# Reading a nanobody interface on a molybdopterin synthase subunit

The target was the bacterial molybdopterin synthase sulfur carrier subunit, a small protein that delivers sulfur during molybdenum cofactor synthesis.

Target sequence: MFNVTVEYFASLREQSGVDQEQVQVRARNYLELYRELQSKHGFDLDAAHVQVAVNDEFTLMSHPVQEGVRVVFIPPIAGG

The binder was a nanobody, numbered here sequentially along its chain.

Starting nanobody: EVQLVESGGGLVQAGGSLRLSCVASGIDSGLEMMAWYRQPPGNERDWVATIVKKLTQYADSVKGRFTVSRDNAKNTLYLQMNSLEPEDTATYYCWDAIRKIWGQGTLVTVSS

Co-folded model of the target and the binder:
Amino acid sequence: MFNVTVEYFASLREQSGVDQEQVQVRARNYLELYRELQSKHGFDLDAAHVQVAVNDEFTLMSHPVQEGVRVVFIPPIAGG
Amino acid sequence: EVQLVESGGGLVQAGGSLRLSCVASGIDSGLEMMAWYRQPPGNERDWVATIVKKLTQYADSVKGRFTVSRDNAKNTLYLQMNSLEPEDTATYYCWDAIRKIWGQGTLVTVSS
């Protein structure tokens, strides 16, 4: 079990209803973490279109989850 | 009404520097997801840089030369452009990805 803080922006903030949350998770990497939170909140975005940043650094979705980190899931930013 | 206004463009010799500003007005909250784009004459608008909170990303063509930053107290986004090249000539636009609005643009011309 890992304790992490997850921050949300744009559509993820809208769909979760919160700016951030503290969660305890068994997810082994950030891809599994995203999918767990996607199931919890009903996020529409597929994990393939989402980037992750951990403690203010862009990180691979395959990277192992660490205790006490701040996690930001970043939706696509492209202008229309 | 929210508006973005860019400034700081102009004519500069290759190798020179410019600092662009993008001032947001009519907002109560900060600039959380912002980007710079540029449109070279006769071409499509290309992504340049993105800032989300403290995180930044850059197009390969500008890495190491351009720096995006933000001052939320002033509702201002900056683009510091160093080691400018003629191919950096473009109209530069700021983009608010949350509010889905563009600025009007500021022209940068880099002469050889």
């Amino acid at each position: 079990m890992f304790n992490v803080t997850v921050e949300y922006f744009a559509s993820l903030r809208e769909q979760s209803g919160v700016d951030q949350e503290q969660v305890q998770v068994r997810a082994r990497n950030y891809l599994e973490l995203y999918r767990e939170l996607q199931s919890k909140h009903g996020f529409d975005l597929d994990a393939a279109h989402v980037q992750v940043a951990v403690n203010d650094e862009f990180t691979l979705m395959s990277h192992p989850v660490q205790e006490g980190v701040r996690v930001v899931f970043i939706p696509p930013i492209a202008g229309g | 009404e929210v508006q973005l206004v860019e400034s700081g463009g102009g004519l500069v010799q290759a190798g020179g520097s410019l600092r662009l500003s993008c001032v947001a007005s009519g907002i109560d909250s900060g600039l959380e997801m912002m980007a710079w784009y540029r449109q070279p004459p006769g071409n499509e608008r290309d992504w340049v840089a993105t800032i989300v909170k403290k995180l930044t990303q850059y197009a390969d063509s500008v890495k190491g030369r351009f720096t995006v930053s933000r001052d939320n107290a002033k509702n201002t986004l900056y683009l510091q452009m160093n080691s400018l090249e003629p191919e950096d000539t473009a109209t530069y636009y700021c983009w608010d990805a949350i509010r889905k609005i563009w600025g009007q643009g500021t022209l940068v011309t880099v002469s050889s």

The site on the target combined hydrophobic residues (F9, F58, I74, P75 and I77), charged ones (E7, R13, E14, D56, E57 and R70) and a tail ending in G79 and G80. A script chose the edits, applying each set to the best design so far. Nothing was measured in the lab: all structures and binding effects are computational predictions.

## CDR1, CDR2 and the start of CDR3

The first design combined E32→D, M33→F and W95→E in the binder. E32 had formed a salt bridge with the target's R13 and touched F9, while M33 lay against F9, P75 and I77. W95 hydrogen-bonded to the backbone of I77 and rested on G79. The result was likely a poorer binder than the start. No reliable pose emerged, and the loss could not be assigned to any one edit.

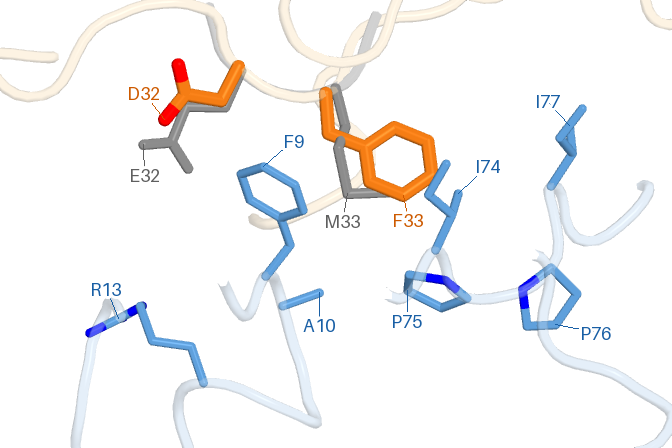
M33→F and E32→D near the target's F9, R13, P75 and I77, with old side chains gray, new ones orange and target residues blue. These views use one predicted model apiece and draw its polar contacts as dashes; the text counts only contacts that most of the models share.

L55→Y changed a CDR2 leucine that nestled among the target's A53, D56, E57 and F58. For this variant, predicted binding strength shrank. The model could not place it with confidence, perhaps because a long, rigid tyrosine did not fit where leucine had.

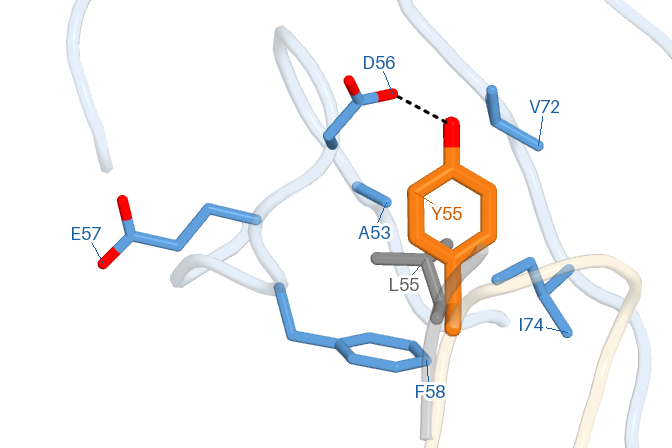
L55→Y beside the target's A53, D56, E57 and F58.

Next door, T56→K replaced a binder threonine that only grazed the target's F58. With lysine in place, the binder appeared to match the starting design in the prediction. K56 found no lasting partner, and the binder's E32 lost its touch on F9. Position 56 seemed peripheral, and the edit was not kept.

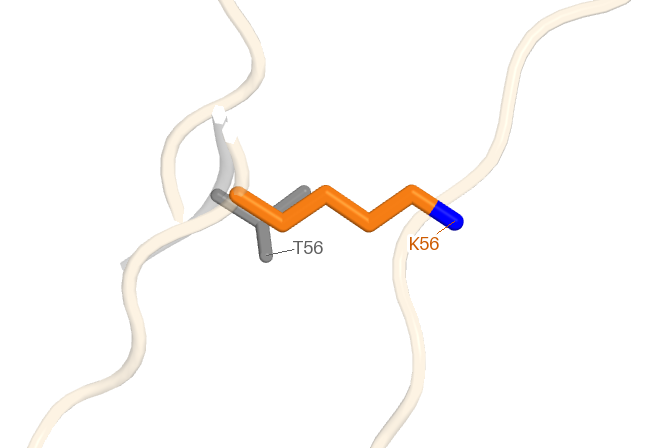
T56→K, with no target residue near enough to draw.

K53→F and Y58→D came together. The binder's K53 had paired with the target's E7 and leaned on F9, whereas its Y58 had no regular contact. The pair was predicted to be unfavorable, and the pose became uncertain. Giving up the salt bridge was a plausible cost, though the new aspartate could also have contributed.

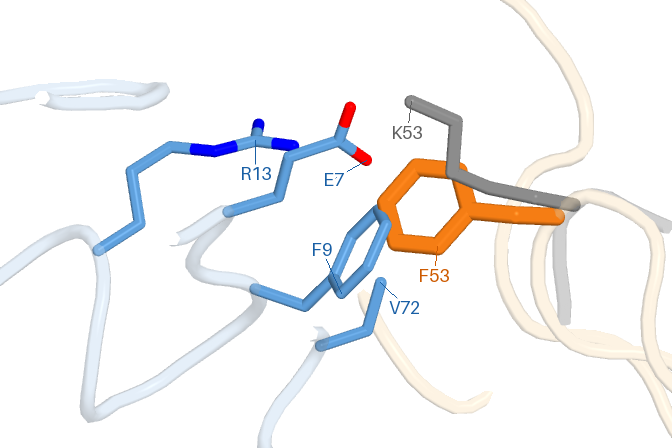
K53→F, laid onto the earlier design's pose, near the target's E7, F9 and R13.

## CDR3 and the charged edges

I98→D altered a CDR3 isoleucine that had made no consistent contact with the target. This was likely a far better binder than the start. D98 formed a salt bridge with the target's R13 and a hydrogen bond to the backbone of A10. Elsewhere, the binder's A35, Y37 and K53 gained contacts with I77, G79 and E7, respectively, while T50 and W95 lost some on the tail. A carboxylate could probably satisfy both an arginine and a backbone amide, which isoleucine cannot do. This became the best design so far.

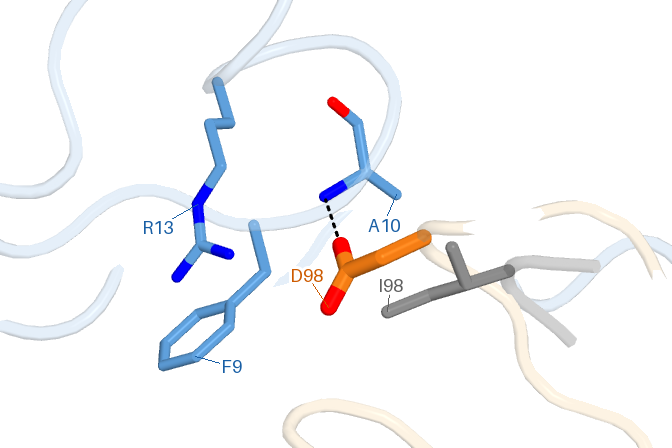
I98→D with the target's F9, A10 and R13.

The next design carried K53→H, K54→R and D98→Q. K53 had bridged to the target's E7, touching F9 and sitting near R70, another positive charge. K54 lay against D56, and D98 held R13 and A10. Computed binding strength fell sharply. H53 kept only F9, and Q98 kept A10 without the salt bridge. R54 paired with D56 but also approached R70, and the binder's E32 lost its own bridge to R13. The broken charge pairs probably outweighed the new one, though no edit was isolated.

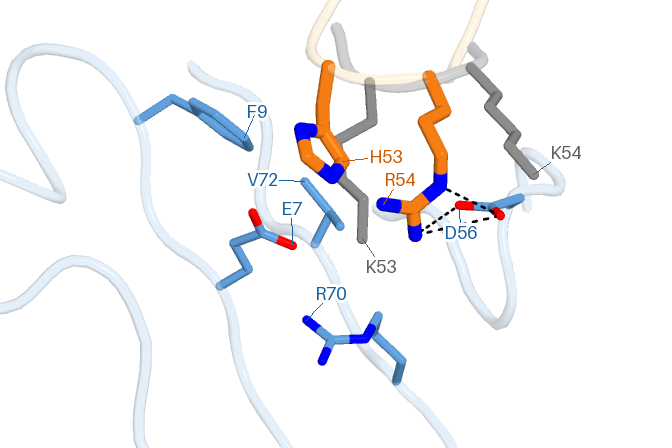
K53→H and K54→R near the target's E7, F9, D56 and R70.

Q57→F and K100→R followed. In the best design so far, Q57 hydrogen-bonded to the target's Q51 and rested on F58, and K100 formed a salt bridge with E14. With both edits in place, the modelled binder appeared to hold level. F57 traded the hydrogen bond for contact with I74 and I77 while keeping F58, and R100 preserved the bridge. The binder's L55 slipped off A53 and D56, so gains and losses may have cancelled. Neither edit was kept.

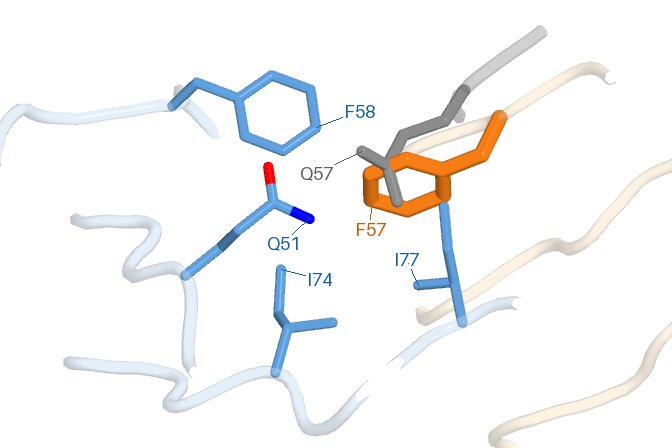
Q57→F among the target's Q51, F58, I74 and I77.

## The hydrophobic patch and its rim

M33→W and Q57→H changed the methionine lying on the target's F9, P75 and I77, along with the glutamine that met Q51 and F58. The prediction was strongly unfavorable, and no trustworthy pose came out. Tryptophan may have been too bulky for the patch, but histidine's share of the effect was unknown.

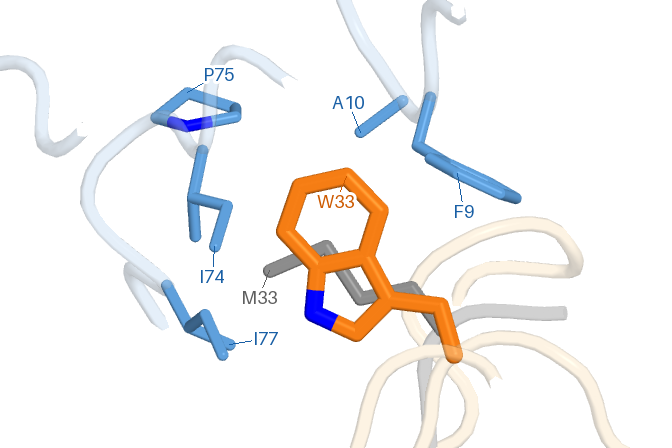
M33→W against the target's F9, A10, I74, P75 and I77.

K100→N replaced the CDR3 lysine paired with the target's E14. It gave what was likely a poorer binder than the best design so far. N100 made no sustained contact, the binder's E32 lost its bridge to R13, and M33 and A35 came away from I77. Asparagine probably lacked both the reach and the charge that E14 called for.

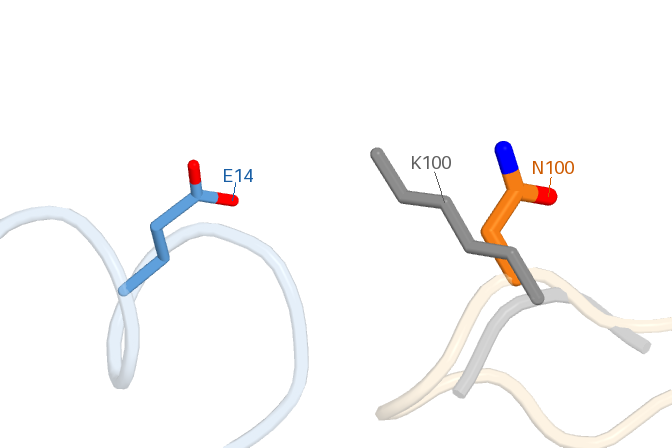
K100→N near the target's E14.

T56→S trimmed a methyl group from the binder threonine at the edge of the target's F58. For this variant, predicted binding strength held steady. Serine brushed F58 just as lightly, again suggesting that little depended on this side chain. Threonine stayed.

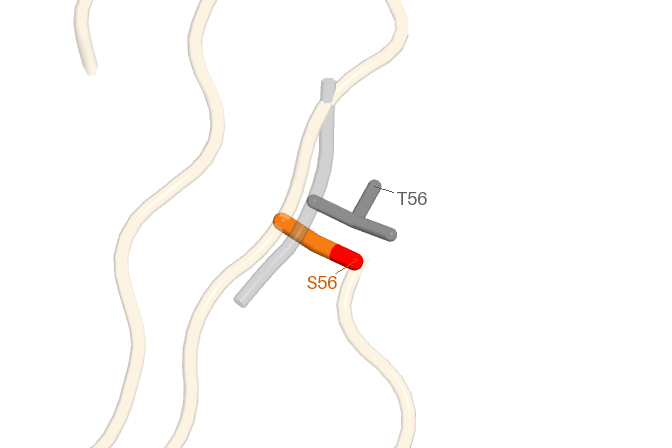
T56→S, with no target residue within drawing range.

M33→Y and T50→Y introduced two aromatic rings. M33 had covered the target's F9, P75 and I77, while T50 only skimmed I77. With the tyrosines in place, the binder was predicted to outbind the best design so far. Y33 extended its coverage to A10 and I74 and hydrogen-bonded to the backbones of P75 and I77. Y50 lay on I77 and hydrogen-bonded to Q51. Fuller coverage of the patch probably made up for contacts lost by the binder's Y37, K54 and L55. Both edits were carried forward alongside D98.

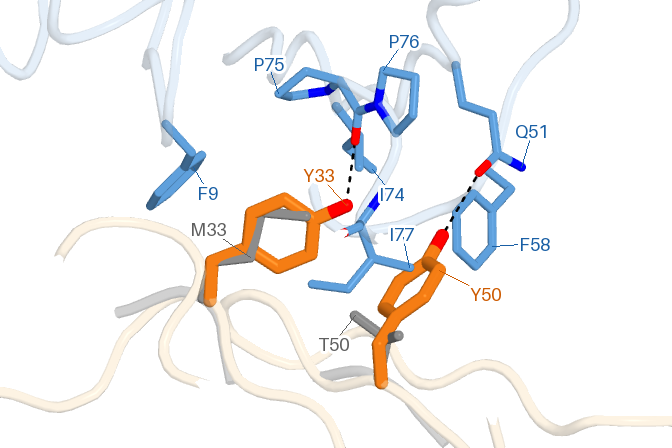
M33→Y and T50→Y with the target's F9, Q51, I74, P75 and I77.

K53→W and Q57→S were tried on that background, where K53 still paired with the target's E7 and touched F9, and Q57 rested on F58. The computed effect was heavily unfavorable. W53 lay against F9 and R70 and hydrogen-bonded to D56, but gave up E7, while S57 lost steady contact altogether. Either loss could have mattered, though the result fitted the idea that E7 needed a positive partner.

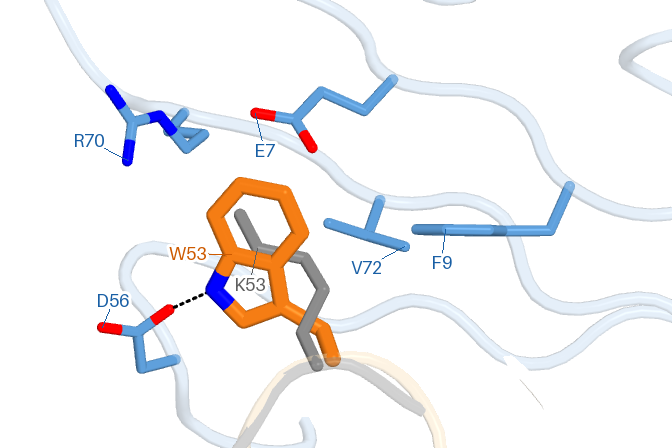
K53→W near the target's E7, F9, D56 and R70.

## The tail and the R13–E14 helix

T56→L, Q57→V and W95→S arrived as a set. The binder's T56 had barely reached the target's F58, Q57 lay against it, and W95 both touched I77 and hydrogen-bonded to its backbone. This was likely a much poorer binder than the best design so far. No dependable pose was found. Removing the large tryptophan may have left the tail unsupported, although the CDR2 edits could not be ruled out.

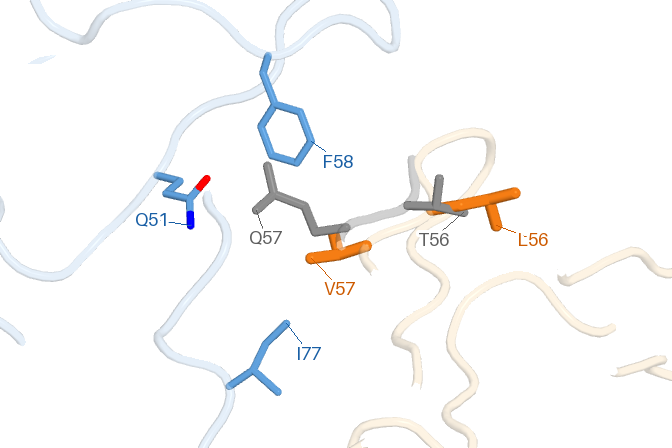
Q57→V and T56→L near the target's Q51, F58 and I77.

K100→H revisited the binder lysine that formed a salt bridge with the target's E14. Modelled binding strength declined. H100 hydrogen-bonded to E14 and touched G80, and the binder's L55 regained A53. Histidine is mostly uncharged at neutral pH, so the likely lesson was that a hydrogen bond could not replace this charge pair.

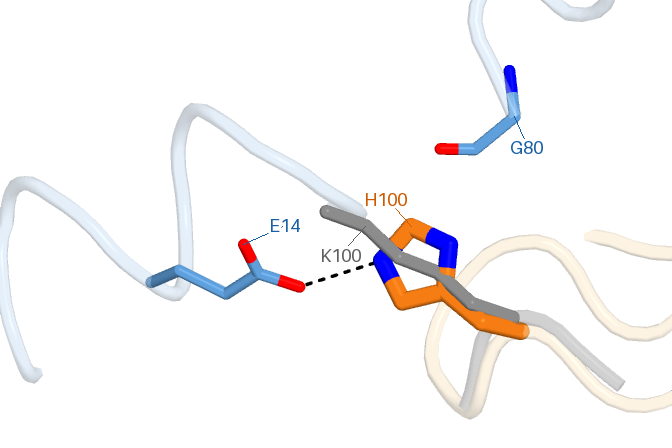
K100→H beside the target's E14 and G80.

Y33→F, Y50→T and D98→E were applied together. Y33 had spanned the hydrophobic patch and bonded to the backbones of P75 and I77, Y50 met Q51 and I77, and D98 held R13 and A10. With these edits, the binder appeared in the prediction to outbind the best design so far. F33 covered the same residues without hydrogen bonds, and T50 went back to skimming I77. E98 kept aspartate's interactions and also lay along F9 and R13, while the binder's E32 left F9. Glutamate's extra length may have helped, but the credit could not be divided. This design took the lead.

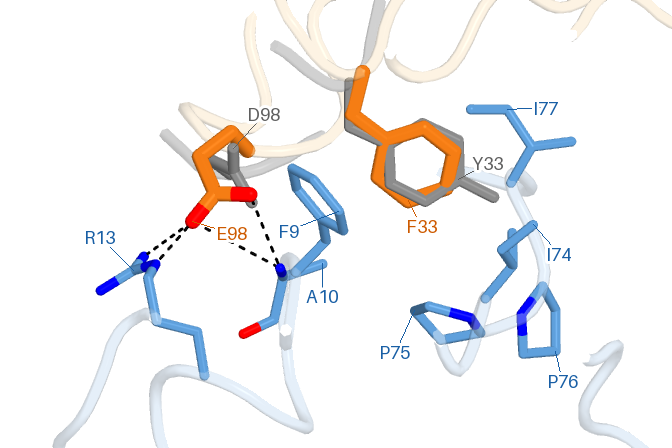
Y33→F and D98→E with the target's F9, A10, R13, I74, P75 and I77.

## The CDR2 turn and the surface around F9

V52→K, K54→W and L55→Y reworked CDR2. V52 had sat against the target's F9 and I74, K54 bridged to D56, and L55 touched D56, E57 and F58. The trio was predicted to be very unfavorable, and its placement was uncertain. A charge on a hydrophobic surface, a lost salt bridge and a tyrosine that had already fared poorly alone were all plausible causes.

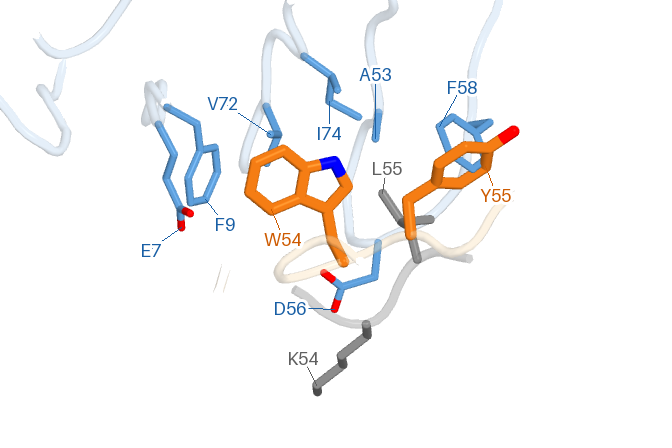
L55→Y and K54→W, laid onto the earlier design's pose, near the target's A53, D56 and F58.

F33→Y and T50→Y restored the tyrosines, this time alongside E98. F33 had covered the target's F9, A10, I74, P75 and I77, and T50 lightly touched I77. The result was likely a far poorer binder than the best design so far. Y33 kept that coverage and bonded to the backbone of P75, while Y50 reached Q51, F58 and I77. However, the binder's K100 lost its bridge to E14, and E98 no longer lay along R13. The pair that had helped alongside D98 may have seated the binder in a way that suited E98 poorly.

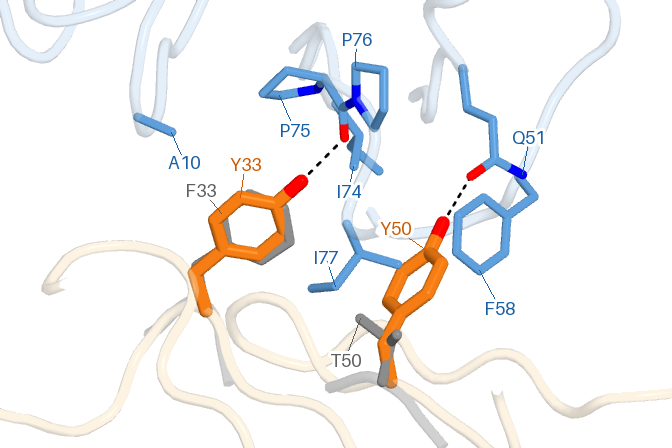
F33→Y and T50→Y near the target's Q51, F58, I74, P75 and I77.

F33→M returned the starting residue to the spot where phenylalanine touched the target's F9, A10, I74, P75 and I77. For this variant, predicted binding strength dropped steeply. M33 failed to reach A10 and I74, and the binder's E98 lost its snug fit against R13. As a lone edit, it showed that phenylalanine mattered in this background, probably because its ring filled the patch more completely.

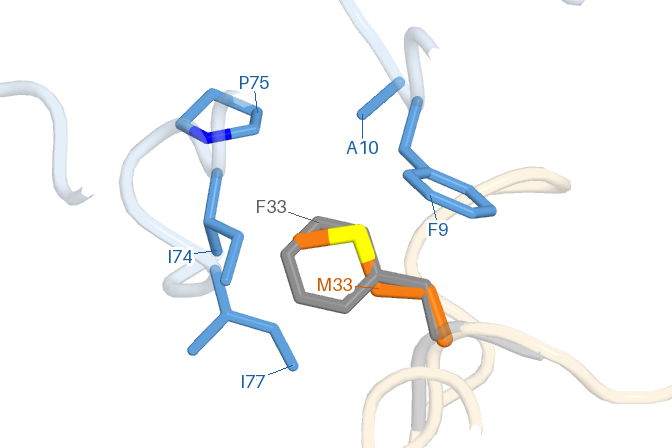
F33→M against the target's F9, A10, I74, P75 and I77.

## What this target wants

The best design overall was the one made by Y33→F, Y50→T and D98→E. It differed from the start only by M33→F and I98→E, had a confidently modelled interface, and was predicted to bind far better.

Final nanobody: EVQLVESGGGLVQAGGSLRLSCVASGIDSGLEFMAWYRQPPGNERDWVATIVKKLTQYADSVKGRFTVSRDNAKNTLYLQMNSLEPEDTATYYCWDAERKIWGQGTLVTVSS

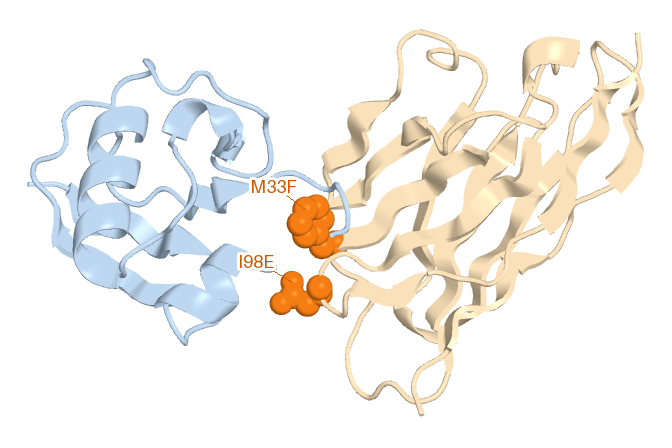
The final complex, with the target pale blue, the binder pale orange and side chains that differ from the start as orange spheres.

The predictions favored a hydrophobic center framed by complementary charges. At binder position 33, that meant phenylalanine across the target's F9, A10, I74, P75 and I77. At 98, it meant an acid to meet R13 and the backbone of A10, with glutamate used in the best design. Position 100 needed a positive charge facing E14: lysine served, and arginine appeared tolerable.

The predictions also favored keeping the binder's L55 against the target's D56, E57 and F58. Support for its K53 at E7, K54 at D56, V52 on F9 and I74, and W95 along the tail was less direct, since these changed only in combinations. Binder position 56 accepted lysine or serine with little predicted effect.

The choices to avoid were tyrosine at 55, asparagine or histidine at 100 and, with E98 present, methionine at 33 or paired tyrosines at 33 and 50. Tryptophan at 33 and uncharged residues at 53 were also suspect. Extra hydrogen bonds were not enough when the modelled binder gave up a salt bridge in exchange.